Client: The target is a bacterial DUF1573 domain-containing protein.

Target sequence: MALLLTTFHCSAIKDTTKEVSQLLLGTNQFDFGQIDKNSKSIATVKIGLYNSGTTPVLILKADTSCKCVKTNFENDEIPPKGTAYLSISIETKELEGPFKKKVYLKTTAKNRVELIKISGNVTD

Starting nanobody, numbered sequentially: QVQLQESGGGLVQAGGSLRLSCAASGNTLIIVVMGWYRQAPGKEREFVAAIYVNGKTEYADSVKGRFTISRDNAKNTVYLQMNSLKPEDTAVYYCASGGEEYWGQGTQVTVSS

The predicted pose of the binder on its target:
């Protein structure tokens, strides 16, 4: 991790207003497009997370709508003005055709639960 | 793998303008913050500008009012519009993602007096 990147001059923001811890997601939805399951048994996206607040954000868990969806965190704590990544993987073995799946990311941030939708189309 | 590729550098006279682009290849990494840095010979790399997925921007004091960072989310591309260029802006400009150690190879900007 490049700590210098996570502490760009955004950490110099004056704390003269009441700041609420806020988790920003790079996206709340991702379309994998066409997936040929004969050439790719698992497809993965890494989604950036940014803590815009002045207190740490803890990632508590990520619940999924399907056992075919796996999640992984590089770190479960995001320091103030820091970034982290959530990896979301879809296993294609048991899928065919269009799919839509949900990930519920639970954190200590103000919003507490972030819904992430993933989609795609699995072909033979 | 995500790769960051800068373009748009070159030679320009003082007072001129350049527009840098940074495109991320490989759509399996969704970046929440992108930034520009620059490094002149014999100097430390310094922050220039950053843009967040929600549109928030940050600028080094030395470039405020002259440089504008923008983002095209559909193209996963970040731009740096550099106006009123000065010889002091001469440097290699690097695009980088926040929180990750993804860096472009750099593009040379040379401002002649």
């Amino acid at each position: 991790m490049a700590l210098l990147l996570t502490t760009f001059h955004c950490s110099a923001i004056k704390d003269t207003t009441k700041e609420v811890s806020q988790l920003l997601l790079g996206t709340n939805q991702f379309d994998f497009g066409q997936i040929d399951k004969n050439s790719k048994s698992i497809a993965t996206v890494k989604i950036g997370l940014y803590n815009s607040g002045t207190t740490p954000v803890l990632i508590l868990k990520a619940d999924t709508s399907c056992k075919c969806v796996k999640t992984n965190f590089e770190n479960d704590e995001i320091p103030p003005k820091g970034t982290a990544y959530l990896s979301i993987s879809i296993e294609t073995k048991e899928l065919e055709g269009p799919f839509k799946k949900k990930v519920y990311l639970k954190t200590t941030a103000k919003n507490r639960v972030e819904l992430i939708k993933i989609s795609g189309n699995v072909t033979d | 793998q995500v790769q960051l590729q800068e373009s748009g550098g070159g030679l320009v006279q003082a007072g001129g303008s350049l527009r840098l682009s940074c495109a991320a290849s490989g759509n399996t990494l969704i970046i929440v913050v992108m930034g520009w840095y620059r490094q002149a010979p014999g100097k430390e790399r310094e922050f220039v500008a950053a843009i967040y997925v929600n549109g928030k921007t940050e600028y080094a004091d030395s470039v405020k009012g002259r440089f504008t960072i923008s983002r095209d989310n559909a193209k996963n591309t970040v731009y740096l519009q550099m106006n009123s260029l000065k010889p002091e802006d001469t440097a290699v400009y690097y695009c980088a993602s926040g929180g990750e150690e993804y860096w472009g190879q750099g593009t040379q900007v040379t401002v002649s007096s």

Consultant: Every structure and binding outcome here is computed rather than measured.

Client: With the binder's threonine 28 changed to valine and glycine 98 to phenylalanine, is binding tightened or loosened?

Consultant: Greatly loosened, by the look of the prediction. In the starting baseline, Thr28 in CDR1 forms a backbone hydrogen bond with target Lys46, while Gly98 in CDR3 grazes target Thr83 and Tyr85. The variant has no reliable pose, and either change could be responsible.

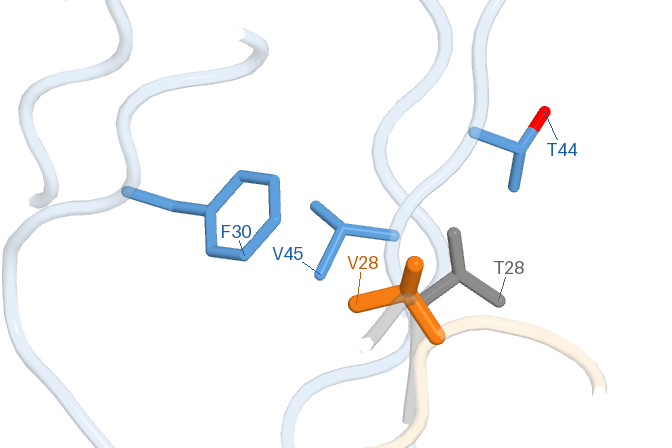
Threonine 28 to valine near target Phe30, Thr44 and Val45, with the old side chain gray, the new one orange and target residues blue. The close-ups each come from a single predicted structure, whose polar contacts are dashed; only those that persist from model to model count as bonds in the text.

Client: Is the valine 53 to methionine variant worse at binding than the baseline?

Consultant: Yes, it is predicted to be far worse. Val53 in CDR2 rests against target Gly26, and with methionine no convincing complex emerges. Glycine exposes the target's backbone, which may leave little room for a longer side chain.

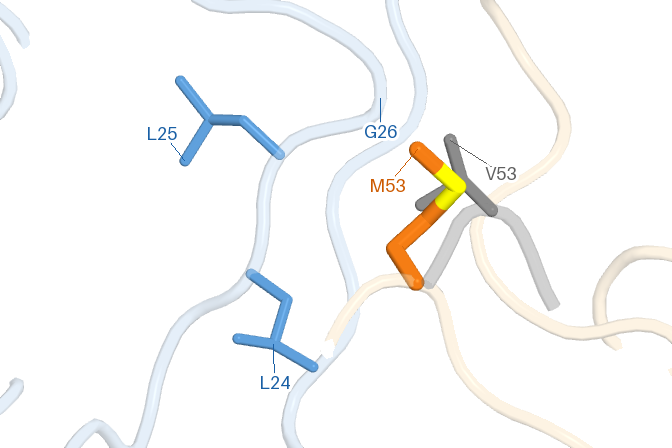
Valine 53 to methionine, with target Leu24, Leu25 and Gly26.

Client: Tell me what isoleucine 30 to phenylalanine does to affinity.

Consultant: It lowers predicted affinity sharply. Ile30 in CDR1 nestles against the target's Gly26, Thr27, Phe30 and Ile47, and its backbone hydrogen-bonds to those of target Lys46 and Gly48. The variant's placement is uncertain, perhaps because the loop, as it sits in this baseline, cannot accommodate a ring.

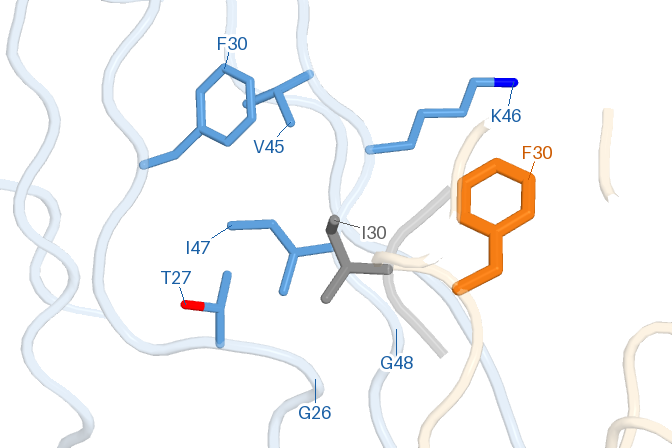
Isoleucine 30 to phenylalanine, with target Gly26, Thr27, Phe30 and Val45 through Gly48.

Client: Could you say whether isoleucine 30 to leucine is a favourable change?

Consultant: No, it is unfavourable for predicted binding. Leucine is as large and hydrophobic as isoleucine but branches farther from the backbone, and it yields no dependable pose. The patch around target Gly26 and Ile47 seems sensitive to shape.

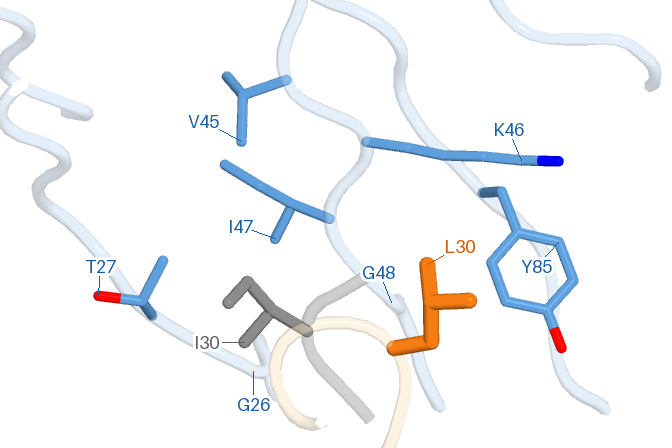
Isoleucine 30 to leucine, with target Gly26, Thr27, Val45 through Gly48 and Tyr85.

Client: Do valine 32 to proline and glutamate 101 to glutamine together leave binding unchanged?

Consultant: No, predicted binding goes up. Val32 in CDR1 lies against target Leu24, Gly26, Gly48 and Tyr50; in a shifted pose, proline trades Gly26 for Thr83. In CDR3, Glu101 has no lasting contact, whereas glutamine hydrogen-bonds to the backbone of target Thr83. Binder Gly99 loses its own bond to Thr83, and binder Tyr52 reaches target Leu24.

Proline may stiffen the loop, and glutamine can donate a hydrogen bond where glutamate cannot, but their contributions can't be separated. Both enter the baseline.

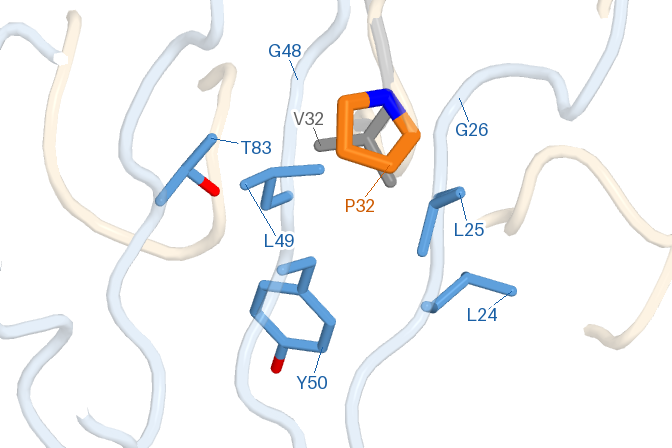
Valine 32 to proline, with target Leu24 through Gly26, Gly48 through Tyr50 and Thr83.

Client: With valine 33 to isoleucine, is binding tightened or loosened?

Consultant: Much loosened, in the model. Val33 in CDR1 leans on target Tyr50, and isoleucine leaves the complex without a trustworthy pose. That so small an addition matters suggests a snug fit.

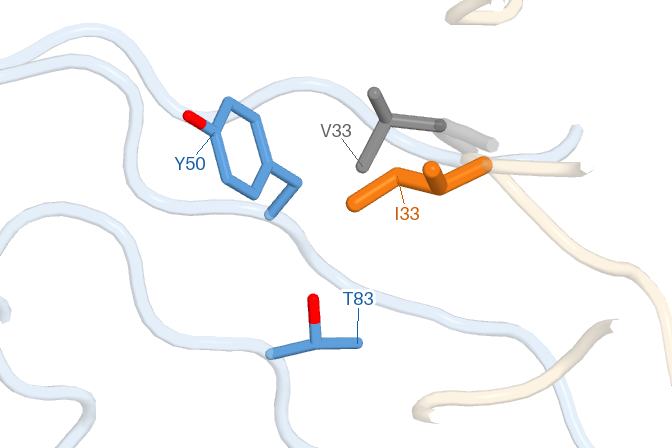
Valine 33 to isoleucine, with target Tyr50 and Thr83.

Client: Is the leucine 29 to phenylalanine variant worse than the baseline?

Consultant: Yes, its computed binding is worse. Leu29 in CDR1 sits against target Lys46 and Tyr85, and phenylalanine touches the same residues. The ring finds no new partner, but the contacts don't explain the loss.

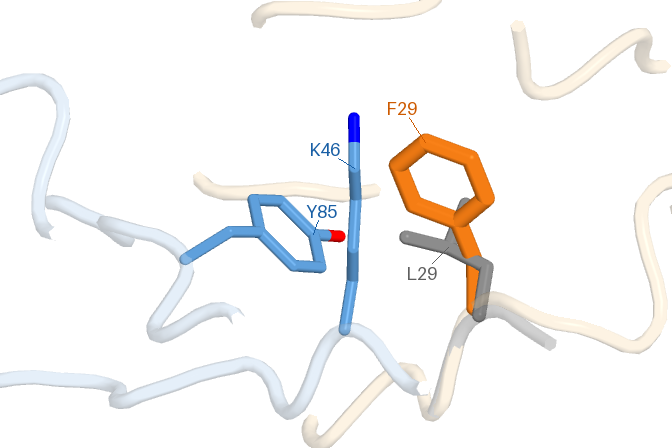
Leucine 29 to phenylalanine, with target Lys46 and Tyr85.

Client: Tell me what glycine 98 to histidine plus tyrosine 102 to glutamate does to affinity.

Consultant: The pair lowers expected affinity steeply. Both lie in CDR3, where Gly98 brushes target Lys81, Gly82 and Thr83, and Tyr102 brushes target Glu74 and Tyr85. The variant has no credible pose. A negative charge near Glu74 could be repelled, though the histidine may equally be at fault.

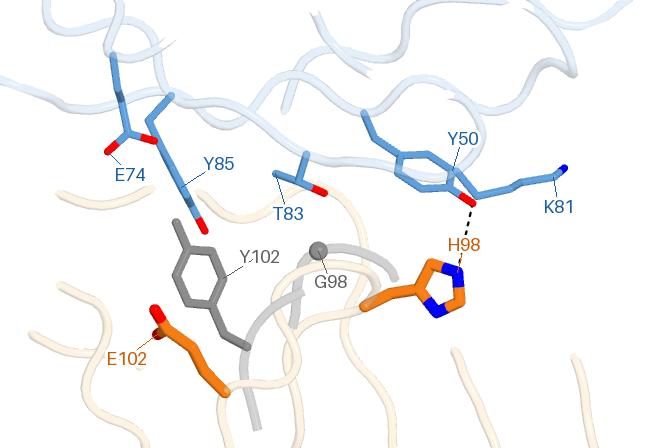
Glycine 98 to histidine and tyrosine 102 to glutamate, with target Tyr50, Glu74, Lys81, Thr83 and Tyr85.

Client: Is proline 32 to valine, with glycine 98 to phenylalanine, favourable for binding?

Consultant: No, it is predicted to be strongly unfavourable. Pro32 contacts target Leu24, Gly48, Tyr50 and Thr83, Gly98 only skims the surface, and the variant cannot be placed with confidence. Phe98 is again part of a losing pair, but removing the proline clouds its role.

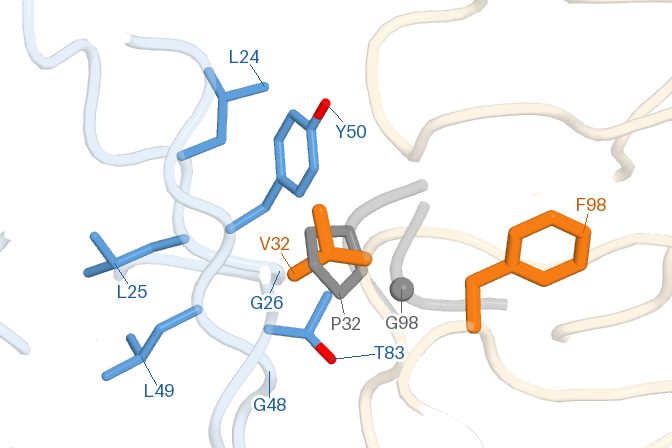
Proline 32 to valine and glycine 98 to phenylalanine, with target Leu24 through Gly26, Gly48 through Tyr50 and Thr83.

Client: Does isoleucine 30 to phenylalanine leave this baseline's binding unchanged?

Consultant: No, computed binding goes up. The ring keeps isoleucine's contacts with the target's Gly26, Thr27, Phe30 and Val45, giving up Ile47, and the backbone bonds to target Lys46 and Gly48 persist. Binder Pro32 also gains target Gly26.

The same change fares badly in the starting design, so the pose that comes with Pro32 and Gln101 presumably lets the ring fit this largely hydrophobic patch. Phe30 joins the baseline.

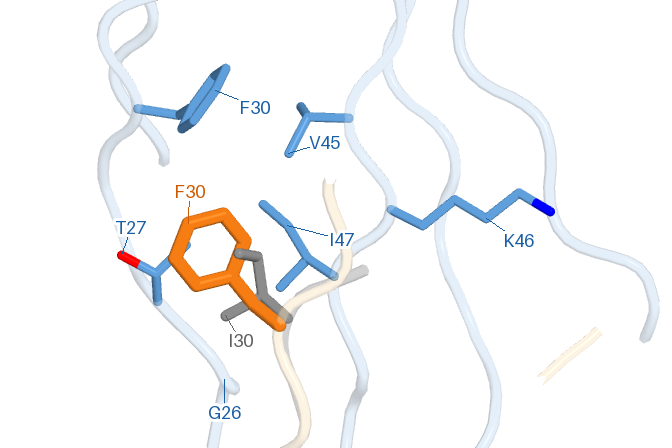
Isoleucine 30 to phenylalanine, with target Gly26, Thr27, Phe30 and Val45 through Ile47.

Client: With phenylalanine 30 to leucine, is binding tightened or loosened?

Consultant: Considerably loosened, the prediction suggests. The binder's ring spans the patch from target Gly26 to Val45, and leucine gives no settled pose. It may cover that surface less well.

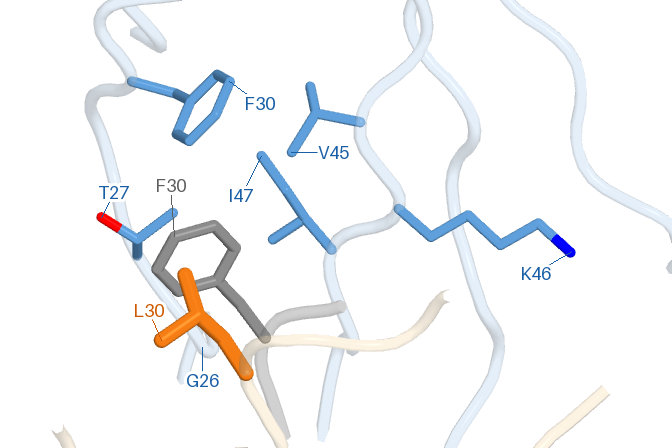
Phenylalanine 30 to leucine, laid onto the earlier design's pose, with target Gly26, Thr27, Phe30 and Val45 through Ile47.

Client: Is the glycine 98 to arginine variant worse than the baseline?

Consultant: No, it is predicted to bind far better. Glycine grazes target Lys81, Gly82 and Thr83, and arginine only grazes Tyr50 and Thr83, so its own contacts don't explain the gain. However, the pose shifts: binder Ile31 and Gln101 settle against target Tyr85, and binder Tyr102 hydrogen-bonds to target Lys46. Binder Val2, Thr28 and Pro32 lose their packing against target Tyr85, Val45 and Leu24, respectively.

Arginine plausibly acts indirectly, by changing how CDR3 sits. It is carried into the baseline.

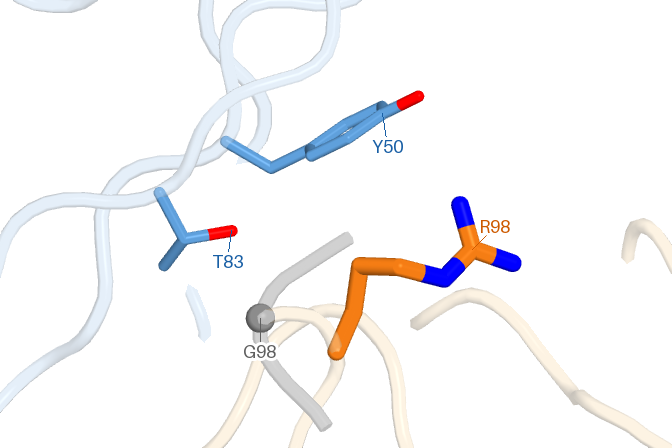
Glycine 98 to arginine, with target Tyr50 and Thr83.

Client: Tell me what proline 32 to valine plus tyrosine 52 to phenylalanine does to affinity.

Consultant: It lowers modelled affinity greatly. Pro32 now rests on target Gly26, Gly48, Tyr50 and Thr83, and Tyr52 in CDR2 also meets Tyr50. The variant lacks a reliable pose. It gives up both proline's rigidity and tyrosine's hydroxyl, and the cost can't be assigned to either.

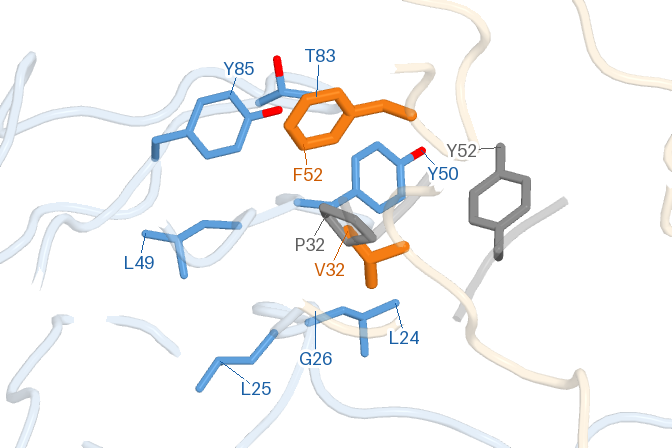
Proline 32 to valine and tyrosine 52 to phenylalanine, with target Leu24 through Gly26, Leu49, Tyr50, Thr83 and Tyr85.

Client: Would proline 32 to tyrosine be a favourable change?

Consultant: No, highly unfavourable for predicted binding. Proline's compact ring lies close over target Gly26 and Gly48, beside Tyr50 and Thr83. Tyrosine gives no convincing complex, probably because it is too bulky there or frees the loop's backbone.

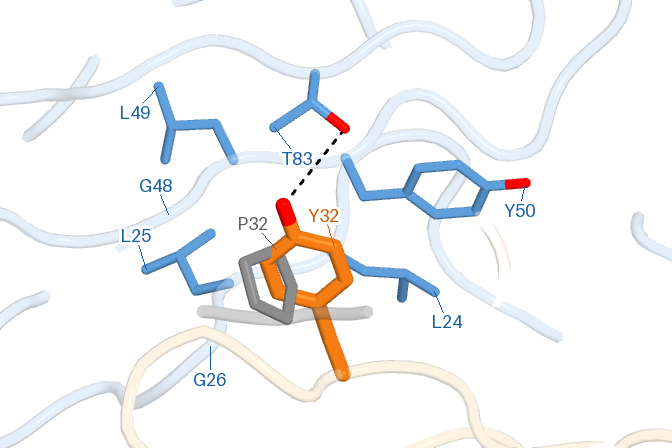
Proline 32 to tyrosine, with target Leu24 through Gly26, Gly48 through Tyr50 and Thr83.

Client: Do phenylalanine 30 to tyrosine and valine 33 to arginine leave binding unchanged?

Consultant: No, expected binding falls a long way. Binder Phe30 occupies the patch by the target's Phe30 and Val45, binder Val33 touches target Tyr50, and the variant has no dependable placement. A hydroxyl on that greasy surface could be costly, as could a long, charged side chain where even isoleucine is disfavoured.

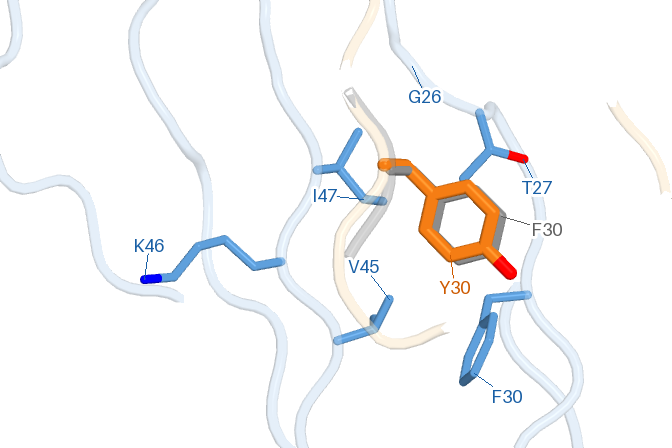
Phenylalanine 30 to tyrosine, with target Gly26, Thr27, Phe30 and Val45 through Ile47.

Client: With Arg98 now present, does phenylalanine 30 to leucine tighten or loosen binding?

Consultant: It loosens it, going by the prediction. This time a pose holds: leucine keeps the backbone bonds and the contacts with target Gly26, Thr27 and Phe30, but loses Val45. Binder Pro32, Tyr52 and Val53 pick up target Leu24, evidently without making up the difference. The ring's longer reach appears useful.

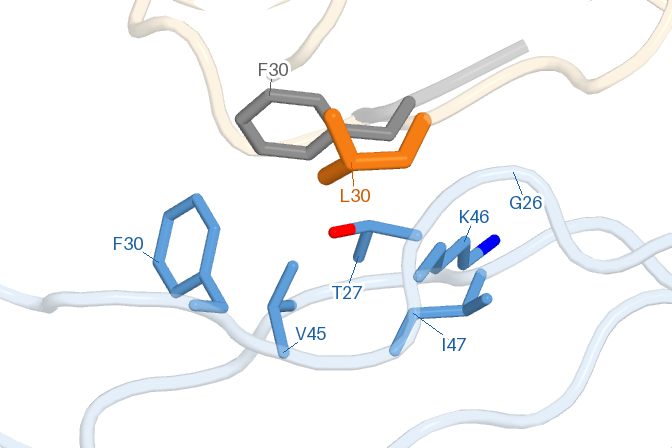
Phenylalanine 30 to leucine, with target Gly26, Thr27, Phe30 and Val45 through Ile47.

Client: Is the proline 32 to leucine variant worse than the baseline?

Consultant: Yes, far worse in predicted binding. Proline's fit against target Gly26, Gly48, Tyr50 and Thr83 gives way to an uncertain pose. With both leucine and tyrosine disfavoured, this position seems to need compactness, a constrained backbone or both.

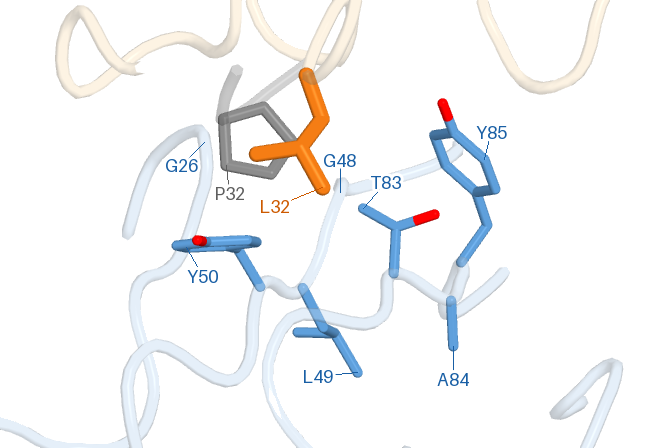
Proline 32 to leucine, with target Gly26, Gly48 through Tyr50 and Thr83 through Tyr85.

Client: Tell me what phenylalanine 30 to leucine plus tyrosine 52 to methionine does to affinity.

Consultant: It lowers computed affinity markedly. Leu30 again misses target Val45, and Met52 contacts target Leu24 in place of Tyr50. Binder Pro32 gains Leu24, while binder Arg98 packs against Tyr50 and forms a backbone hydrogen bond with target Thr83. Since Leu30 alone costs less on this baseline, the methionine probably adds harm, perhaps by removing the aromatic contact with Tyr50.

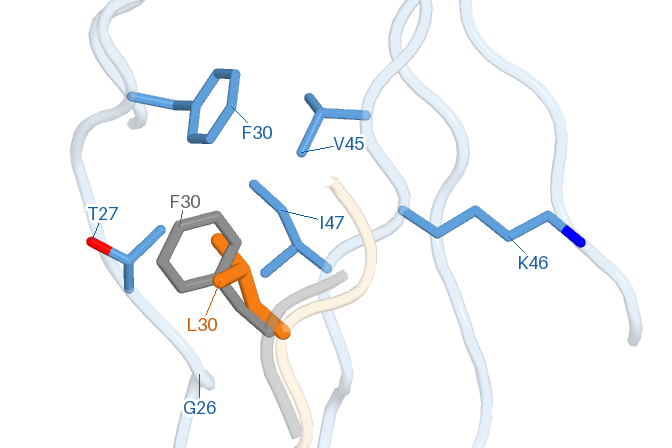
Phenylalanine 30 to leucine, with target Gly26, Thr27, Phe30 and Val45 through Ile47.

Client: Is tyrosine 52 to phenylalanine, with tyrosine 102 to leucine, favourable for binding?

Consultant: No, it is modelled as unfavourable. Phe52 keeps target Tyr50 and adds Leu24, while binder Pro32 gains Leu24 and binder Arg98 gains Tyr50. But Leu102 loses tyrosine's hydrogen bond to target Lys46 and only brushes Tyr85, which binder Gln101 no longer packs against. The CDR3 losses look the likelier cause, though neither change is isolated.

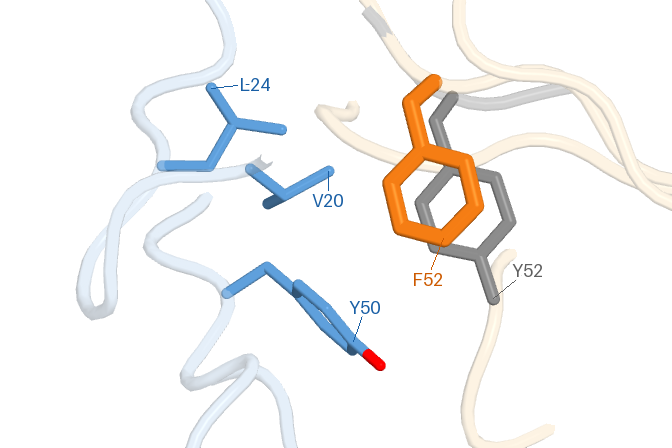
Tyrosine 52 to phenylalanine, with target Val20, Leu24 and Tyr50.

Client: Which design is best overall?

Consultant: The baseline carrying Phe30, Pro32, Arg98 and Gln101. It has a confidently modelled interface and is predicted to bind far better than the starting design.

Final sequence: QVQLQESGGGLVQAGGSLRLSCAASGNTLFIPVMGWYRQAPGKEREFVAAIYVNGKTEYADSVKGRFTISRDNAKNTVYLQMNSLKPEDTAVYYCASRGEQYWGQGTQVTVSS

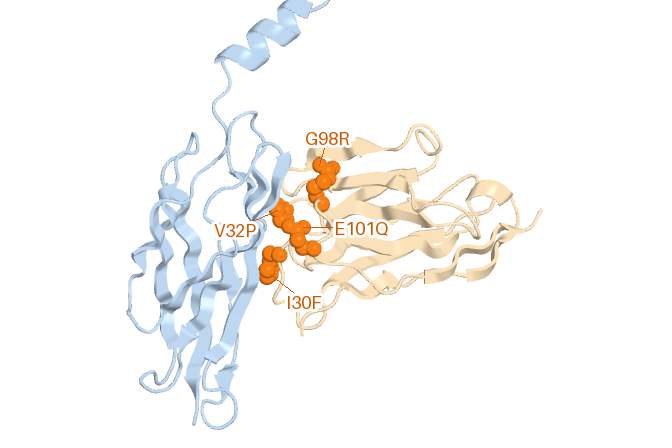
The whole final complex, with the target pale blue, the binder pale orange and side chains that differ from the start as orange spheres.

Client: What does this target want from a binder?

Consultant: The predictions favour a CDR1 lying along the target's strand, with backbone hydrogen bonds from binder positions 28 and 30 to target Lys46, and from 30 to Gly48. Position 30 prefers phenylalanine against the target's Gly26, Thr27, Phe30 and Val45, though only once Pro32 and Gln101 are present. Compact proline suits position 32, over the target's glycines.

Target Tyr50 is best met by a small valine at binder position 33 and an aromatic tyrosine at 52. Target Tyr85 is covered by binder Leu29, Ile31, Gln101 and Tyr102, the last also hydrogen-bonding to target Lys46. Arginine is favoured at 98, apparently for its effect on the pose.

The predictions argue against leucine at 30, phenylalanine at 29 and larger side chains at 32, 33 or 53. They also caution against chasing contact with target Leu24 at the expense of Val45, Tyr50 or Tyr85.